Scientist: The target is the bacterial immunogenic protein MPT70: MDNTLRGTGPFTLFAPIDKAFERLPQETKDTLWANKSKLKQVLSYHVVKGKLTADDLKDGQQIQTLEGHKFTVRRDGGTIYIDKAVLKVSNIPCSNGELHVLEDVIMPPLAK

The starting binder is a nanobody, numbered sequentially along its chain: EVQLVESGGGLVQAGGSLRLSCVASGITSIIYVMAWYRQPPGNERDWVATIANSLTYYADSVKGRFTVSRDNAKNTLYLQMNSLEPEDTATYYCWDFLGDIWGQGTLVTVSS

The predicted pose of the binder on its target:
């Protein structure tokens, strides 16, 4: 991954809550943490170039991630979904971009 | 721009303890996932421990002996290593996900 996130902002991070990581199956967690390449892939799927607020996330929109694949935004009843994950807290400003909090870990489409 | 500098390595007797530090400079306000890896002489780099937000994860070989922690105010990652064994001899590296960068490493030598 050609990653200059800390130096070239702005970026938007869709960070899972701690419980989202705890809910992963043990086999998935074991593979994820022990395999740096896999960890980078999964975490990079949670990062988008540019500063995206909740208002910028349109229903049906597909947004390219730093991992390379796109996730899909869905808005339903005032709730925003990133793939299947609920966006719990939005628009947390930070010095190098925007932070949103997801209820679950999202996985890139080509997980095999 | 962003740099990681490990320190705290050295020569220690089996059963002893060391505390490693990884100071991140050139930093943004967000630190998400950081990890420790180690490379024994003549071997590949192995995962040791990861901190993600407040959650910590450890390789089986170090569980109960090593503790990873982080001081976000100082942008510093720590690895407390107790009950050291000769097999813990390695160069220890800090890794930062958002920057996708490694430190230069700090050598730990555990003698019997």
């Amino acid at each position: 991954m050609d990653n200059t996130l800390r130096g070239t902002g702005p970026f938007t991070l869709f960070a899972p809550i701690d419980k989202a990581f705890e809910r992963l199956p043990q086999e998935t967690k074991d593979t994820l943490w022990a395999n740096k390449s896999k960890l980078k892939q999964v975490l990079s799927y949670h990062v988008v170039k540019g500063k995206l607020t909740a208002d910028d996330l349109k229903d049906g929109q597909q947004i390219q991630t730093l991992e390379g694949h796109k996730f899909t935004v869905r808005r339903d009843g005032g709730t925003i979904y990133i793939d299947k994950a609920v966006l719990k807290v939005s628009n947390i400003p930070c010095s190098n971009g925007e932070l949103h909090v997801l209820e679950d870990v999202i996985m890139p489409p080509l997980a095999k | 721009e962003v740099q990681l500098v490990e320190s705290g390595g050295g020569l220690v007797q089996a059963g002893g303890s060391l505390r490693l530090s990884c100071v991140a400079s050139g930093i943004t306000s967000i630190i998400y996932v950081m990890a420790w890896y180690r490379q024994p002489p003549g071997n590949e780099r192995d995962w040791v421990a990861t901190i993600a937000n407040s959650l910590t994860y450890y390789a089986d070989s170090v569980k109960g002996r090593f503790t990873v922690s982080r001081d976000n105010a100082k942008n510093t990652l720590y690895l407390q290593m107790n009950s050291l064994e000769p097999e813990d001899t390695a160069t220890y590296y800090c890794w930062d996900f958002l920057g996708d960068i490694w430190g230069q490493g700090t050598l730990v030598t555990v003698s019997s």

Where do they meet?

Colleague: On a patch of MPT70 that combines helices, strands and loops. The target offers hydrophobic side chains, including L13, F21, W33, L39 and L43, along with the acidic D18 and the basic K36 and K40. All three of the binder's CDR loops take part, as does some framework. The structures and binding effects are computed estimates, which only experiments could confirm.

Scientist: Take the starting design as the incumbent, the best so far. Would the S29->F variant hurt its grip on the target?

Colleague: No, predicted binding holds about steady. S29, in CDR1, only grazes the target's C94 and S95. Phenylalanine rests against C94, but that extra contact brings no clear benefit, so the incumbent stays.

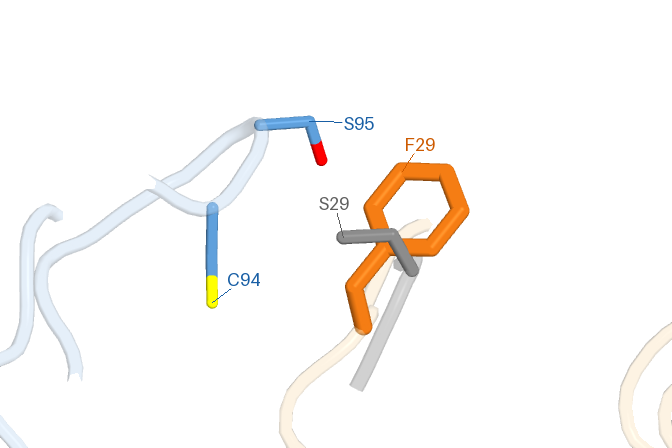
S29->F near the target's C94 and S95, with the old side chain gray, the new one orange and target residues blue. The close-ups each come from a single predicted structure, whose polar contacts are dashed; only those that persist from model to model count as bonds in the text.

Scientist: Should I expect N53->R to leave binding intact, or change it?

Colleague: Change it, for the worse, by the prediction. N53, in CDR2, hydrogen-bonds to the target's D18. Arginine might seem a natural partner for an acid, but this variant has no reliable modelled pose. The longer side chain may fit poorly where asparagine already reaches.

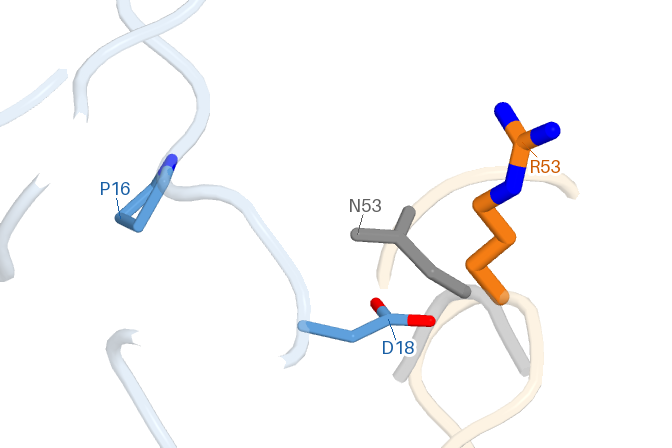
N53->R overlaid on the incumbent's pose, beside the target's P16 and D18.

Scientist: For Y57->K + D100->K, which way does binding move?

Colleague: Downward, as computed. In the incumbent, Y57 of CDR2 lies against the target's W33, and D100 of CDR3 forms salt bridges with its K36 and K40. The variant's placement is uncertain. Losing an aromatic contact could hurt, as could setting lysine among lysines, and the two effects cannot be separated.

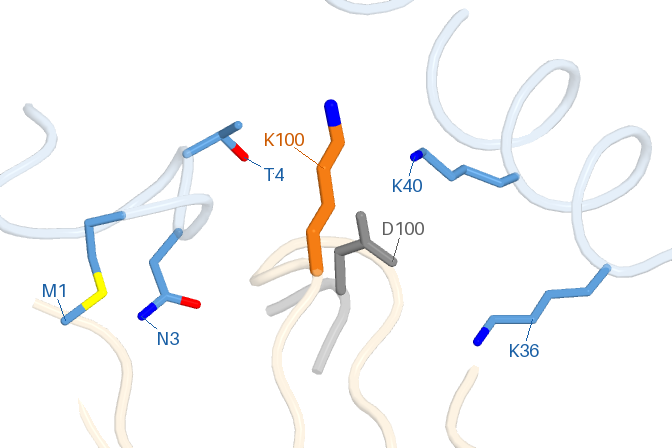
D100->K with the target's M1, K36 and K40.

Scientist: Would T50->I weaken the binder's hold?

Colleague: Yes, it is predicted to. T50, in CDR2, sits against the target's W33. Isoleucine is more hydrophobic, which might suit a tryptophan, yet no dependable pose emerges. The spot may need threonine's small size or its hydroxyl.

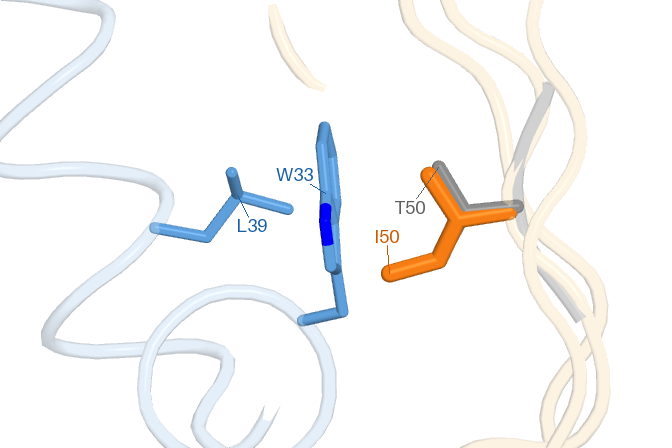
T50->I overlaid on the incumbent's pose, near the target's W33 and L39.

Scientist: Does Y32->I leave binding intact?

Colleague: No, modelled binding worsens. Y32, in CDR1, spreads across the target's L13, A15, F21 and L43. The variant's contacts are unclear, but a shorter, branched side chain probably cannot cover that hydrophobic surface as the ring does.

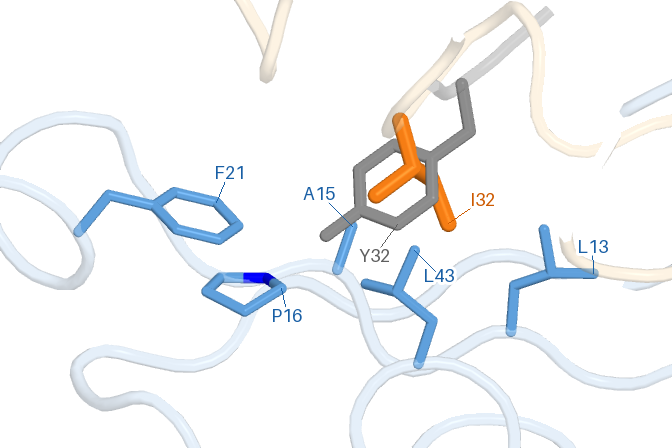
Y32->I among the target's L13, A15, F21 and L43.

Scientist: What direction does binding take with F97->Q + D100->N?

Colleague: Sharply downward, in the prediction, with no trustworthy pose. In the incumbent's CDR3, F97 nestles against the target's L43, S44 and V47, while D100 pairs with its K36 and K40. The amides remove both a hydrophobic ring and a complementary charge, and either loss could contribute.

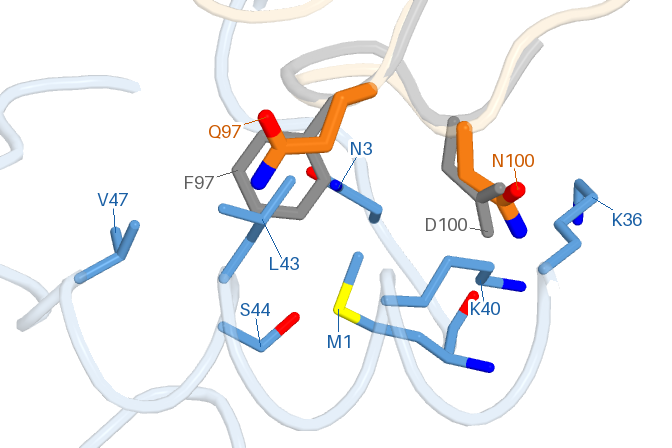
F97->Q + D100->N overlaid on the incumbent's pose, with the target's K36, K40, L43 and V47.

Scientist: Would the T28->Q variant hurt the grip?

Colleague: Yes, expected binding weakens. T28, in CDR1, leans on N96 in a target loop. Glutamine is also polar, but longer and more flexible. Its position is unresolved, so the contacts offer no clear explanation.

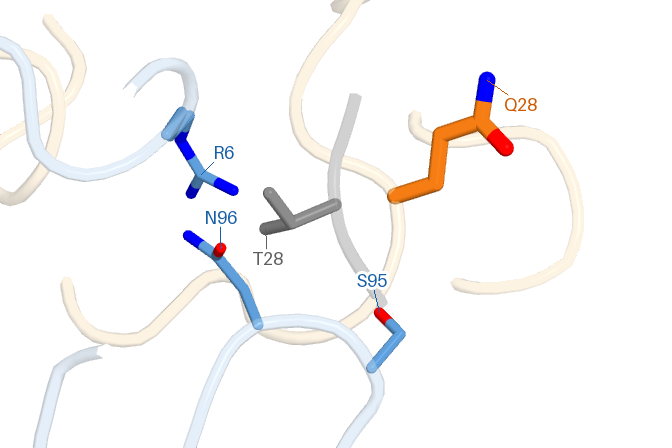
T28->Q overlaid on the incumbent's pose, near the target's R6, S95 and N96.

Scientist: Should I expect I27->E + L98->Y to change binding?

Colleague: Yes, the predicted change is for the worse. I27, in CDR1, has no consistent contact with the target, and L98, in CDR3, just brushes its L5. The variant has no convincing pose, and such slight starting contacts explain little. Either residue might help shape its own loop.

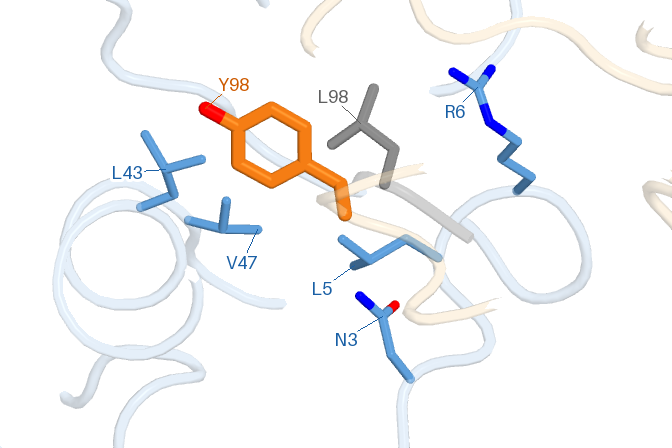
L98->Y overlaid on the incumbent's pose, near the target's L5, R6 and V47.

Scientist: And the direction for F97->Y?

Colleague: Downward: computed binding deteriorates. The substitution adds only a hydroxyl to the ring that meets the target's L43, S44 and V47, yet the pose becomes uncertain. A polar tip may be costly in those largely hydrophobic surroundings.

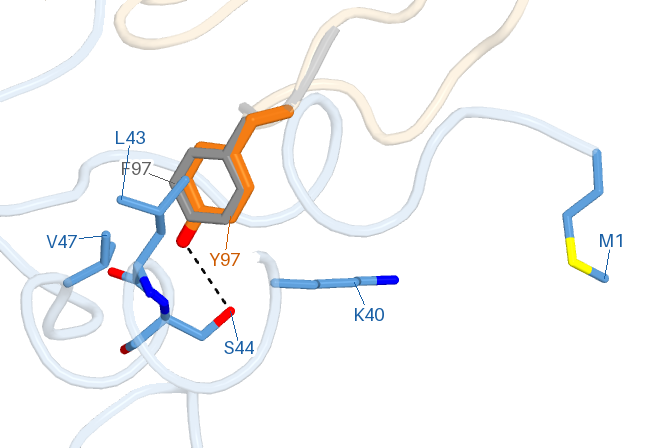
F97->Y with the target's L43, S44 and V47.

Scientist: Would T50->E loosen the binder's hold?

Colleague: Yes, according to the prediction, and the binder cannot be placed reliably. Glutamate brings length and charge to the spot where threonine meets the target's W33. Since isoleucine also fares worse, I infer a preference for a small, neutral, polar residue.

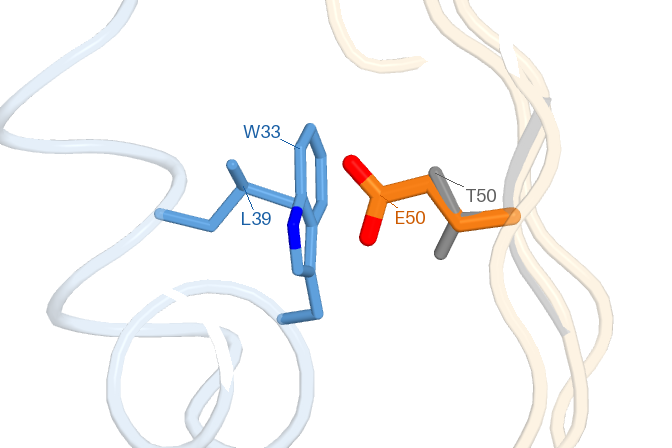
T50->E overlaid on the incumbent's pose, beside the target's W33 and L39.

Scientist: Does S29->R leave binding as it is?

Colleague: No, it is expected to worsen. Serine hardly reaches the target's C94 and S95, and the arginine variant settles into no clear pose. Phenylalanine is tolerated here in this incumbent, so charge or flexibility seems a likelier problem than bulk alone.

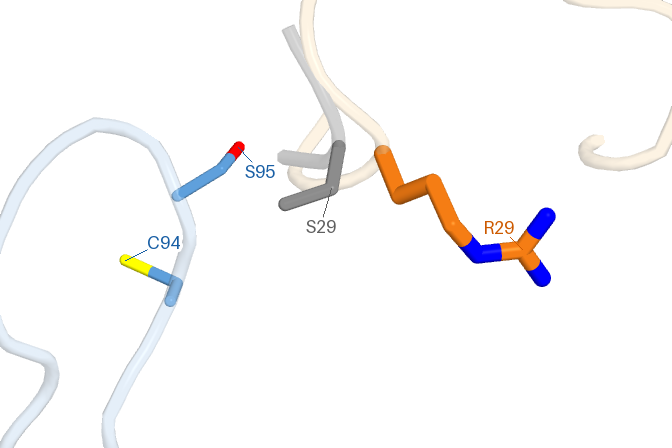
S29->R near the target's C94 and S95.

Scientist: Which way does binding go with L98->D + G99->E?

Colleague: Down, as modelled. These CDR3 residues only skim the target, L98 at L5 and G99 at N3 and R6. Acids might be expected to attract R6, but no credible pose supports that. Three acids in a row, counting the binder's D100, or the loss of glycine's flexibility could disturb the loop.

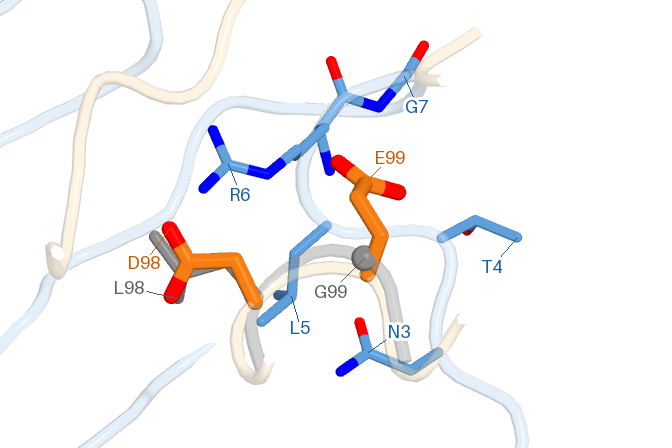
L98->D + G99->E overlaid on the incumbent's pose, near the target's N3, L5 and R6.

Scientist: Would A52->V + F97->W hurt the grip?

Colleague: No, predicted binding improves greatly, and this variant becomes the incumbent. In CDR2, A52 has only glancing contact with the target's D18 and W33, whereas valine fits against its F21 and W33. In CDR3, tryptophan keeps phenylalanine's contact with L43, gives up those with S44 and V47, and makes a backbone hydrogen bond to K40.

The pose also shifts. The binder's Y32 leaves the target's L13, A15 and F21, while the binder's I30 picks up L13 and its I31 picks up L13 and A15. Better filling of the hydrophobic surface is a plausible cause, but neither substitution can be credited alone.

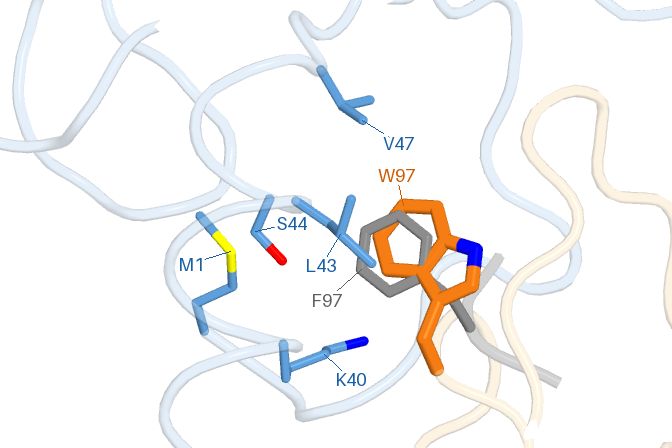
F97->W with the target's K40, L43, S44 and V47.

Scientist: On that new incumbent, should I expect I31->G + L55->F to leave binding intact?

Colleague: No, expect a much worse predicted result, with the pose in doubt. Glycine removes the CDR1 side chain that covers the target's L13 and A15. Phenylalanine puts a rigid ring where L55, in CDR2, lies along its D18 and E22. Lost packing, crowding or both could be responsible.

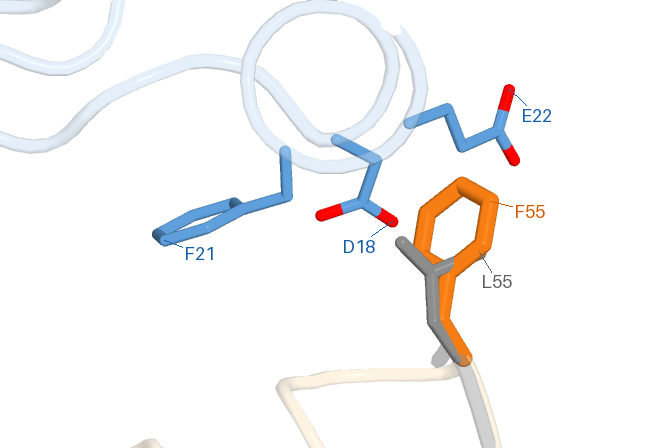
L55->F overlaid on the incumbent's pose, beside the target's D18, F21 and E22.

Scientist: What direction does N53->R take in this background?

Colleague: Downward, as computed. Arginine does replace the hydrogen bond to the target's D18 with a salt bridge, and the binder's D100 gains one with K40. However, the binder's I30 loses the target's L99, I31 loses A15, and framework Y37 loses its hydrogen bond to the K36 backbone. Accommodating arginine seems to cost more than the charge pairs return.

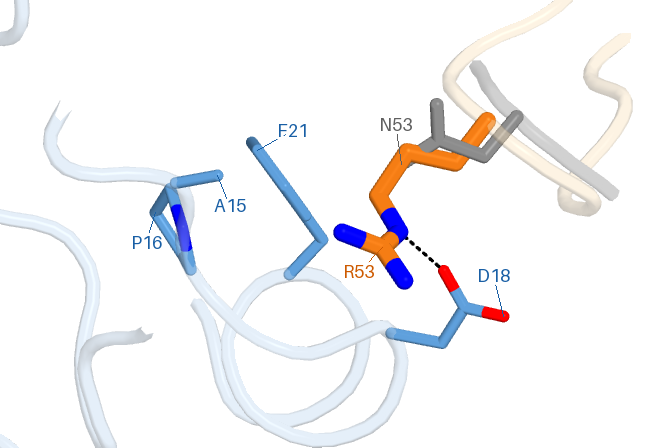
N53->R with the target's A15, D18 and F21.

Scientist: Would I30->V + V52->P weaken the hold?

Colleague: Yes, severely, in the prediction. I30 rests on the target's L13 and L99, whereas the shorter valine makes no lasting contact. Proline retains V52's contacts with F21 and W33. The binder gains some contact at D18 and V47, but its I31 leaves L13 and A15, and its V33 leaves L39. CDR1 coming away may explain the drop, though either substitution could trigger it.

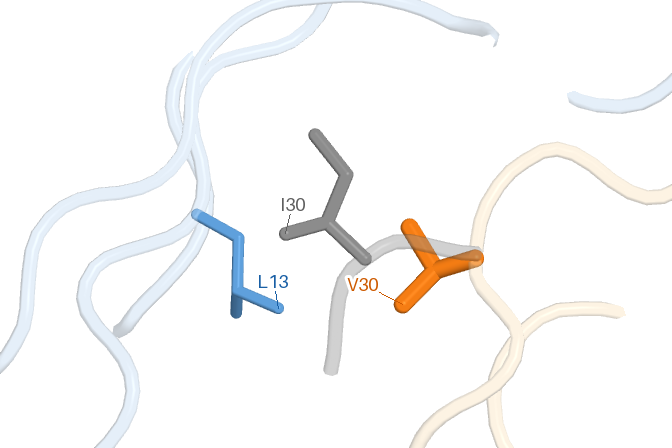
I30->V beside the target's L13, with the incumbent overlaid on the variant's pose.

Scientist: Should I expect S29->F to leave this incumbent's binding intact?

Colleague: No, modelled binding becomes far worse. S29 now has no stable target contact. Phenylalanine reaches the target's L13 and C94, but the pose shifts, and the binder's I30 loses L13 while I31 loses L13 and A15. New contacts from its W97 to V47 and D100 to K40 do not compensate. The ring appears to compete with the isoleucines for L13, which they do not cover in the starting design, where this substitution is neutral.

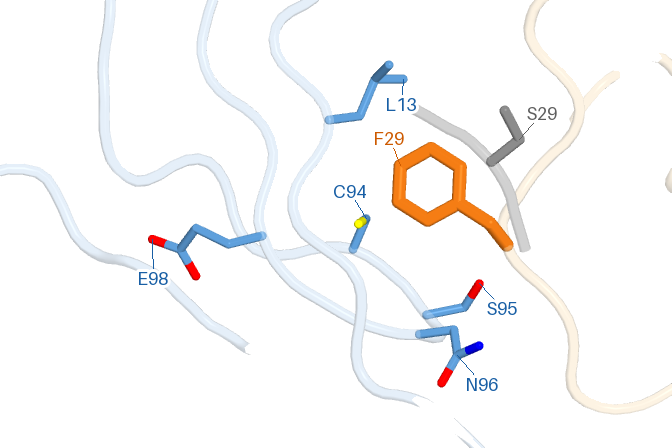
S29->F near the target's L13 and C94, with the incumbent overlaid on the variant's pose.

Scientist: For V33->A, which way does binding move?

Colleague: Upward: predicted binding improves, making this the incumbent. V33, in CDR1, presses on the target's L39 and L43, and alanine scarcely meets them. Meanwhile the binder's V52 gains contact with L39. Trimming one side chain may let another seat more closely.

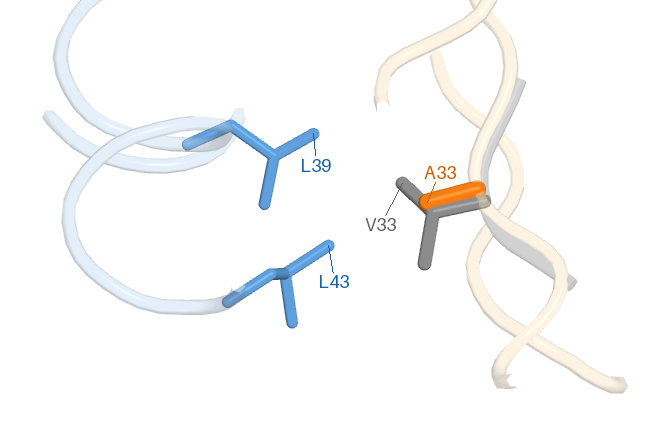
V33->A with the target's L39 and L43.

Scientist: Which design is best overall?

Colleague: The one carrying V33->A + A52->V + F97->W: EVQLVESGGGLVQAGGSLRLSCVASGITSIIYAMAWYRQPPGNERDWVATIVNSLTYYADSVKGRFTVSRDNAKNTLYLQMNSLEPEDTATYYCWDWLGDIWGQGTLVTVSS

It is predicted to bind far better than the start, with moderate confidence in the modelled interface.

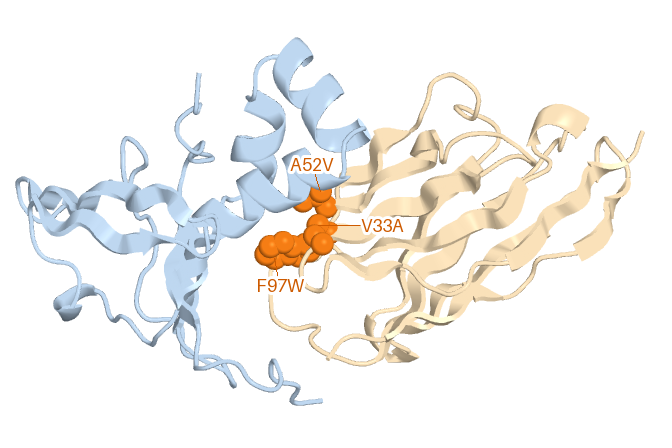
The final complex, with the target pale blue, the binder pale orange and the substituted side chains as orange spheres.

Scientist: So what does this target want from a binder?

Colleague: The predictions favor closely fitted hydrophobic side chains. The binder's I30 and I31 cover the target's L13, V52 meets F21, W33 and L39, and W97 lies on L43, with a small alanine at binder position 33. The target's W33 is surrounded by the binder's W47, T50 and Y57, and its K36 by Y37, W95 and W102.

For polar contacts, they favor short hydrogen-bonding residues at binder positions 53 and 54, facing the target's D18, a threonine at 50, which hydrogen-bonds to the W33 backbone, and an acid at 100, near K36 and K40.

They disfavor arginine at binder position 53, larger residues at 50, polar ends such as tyrosine's hydroxyl at 97, and bulk at 29 once the isoleucines occupy L13. A new contact appears worthwhile only when the surrounding fit survives it.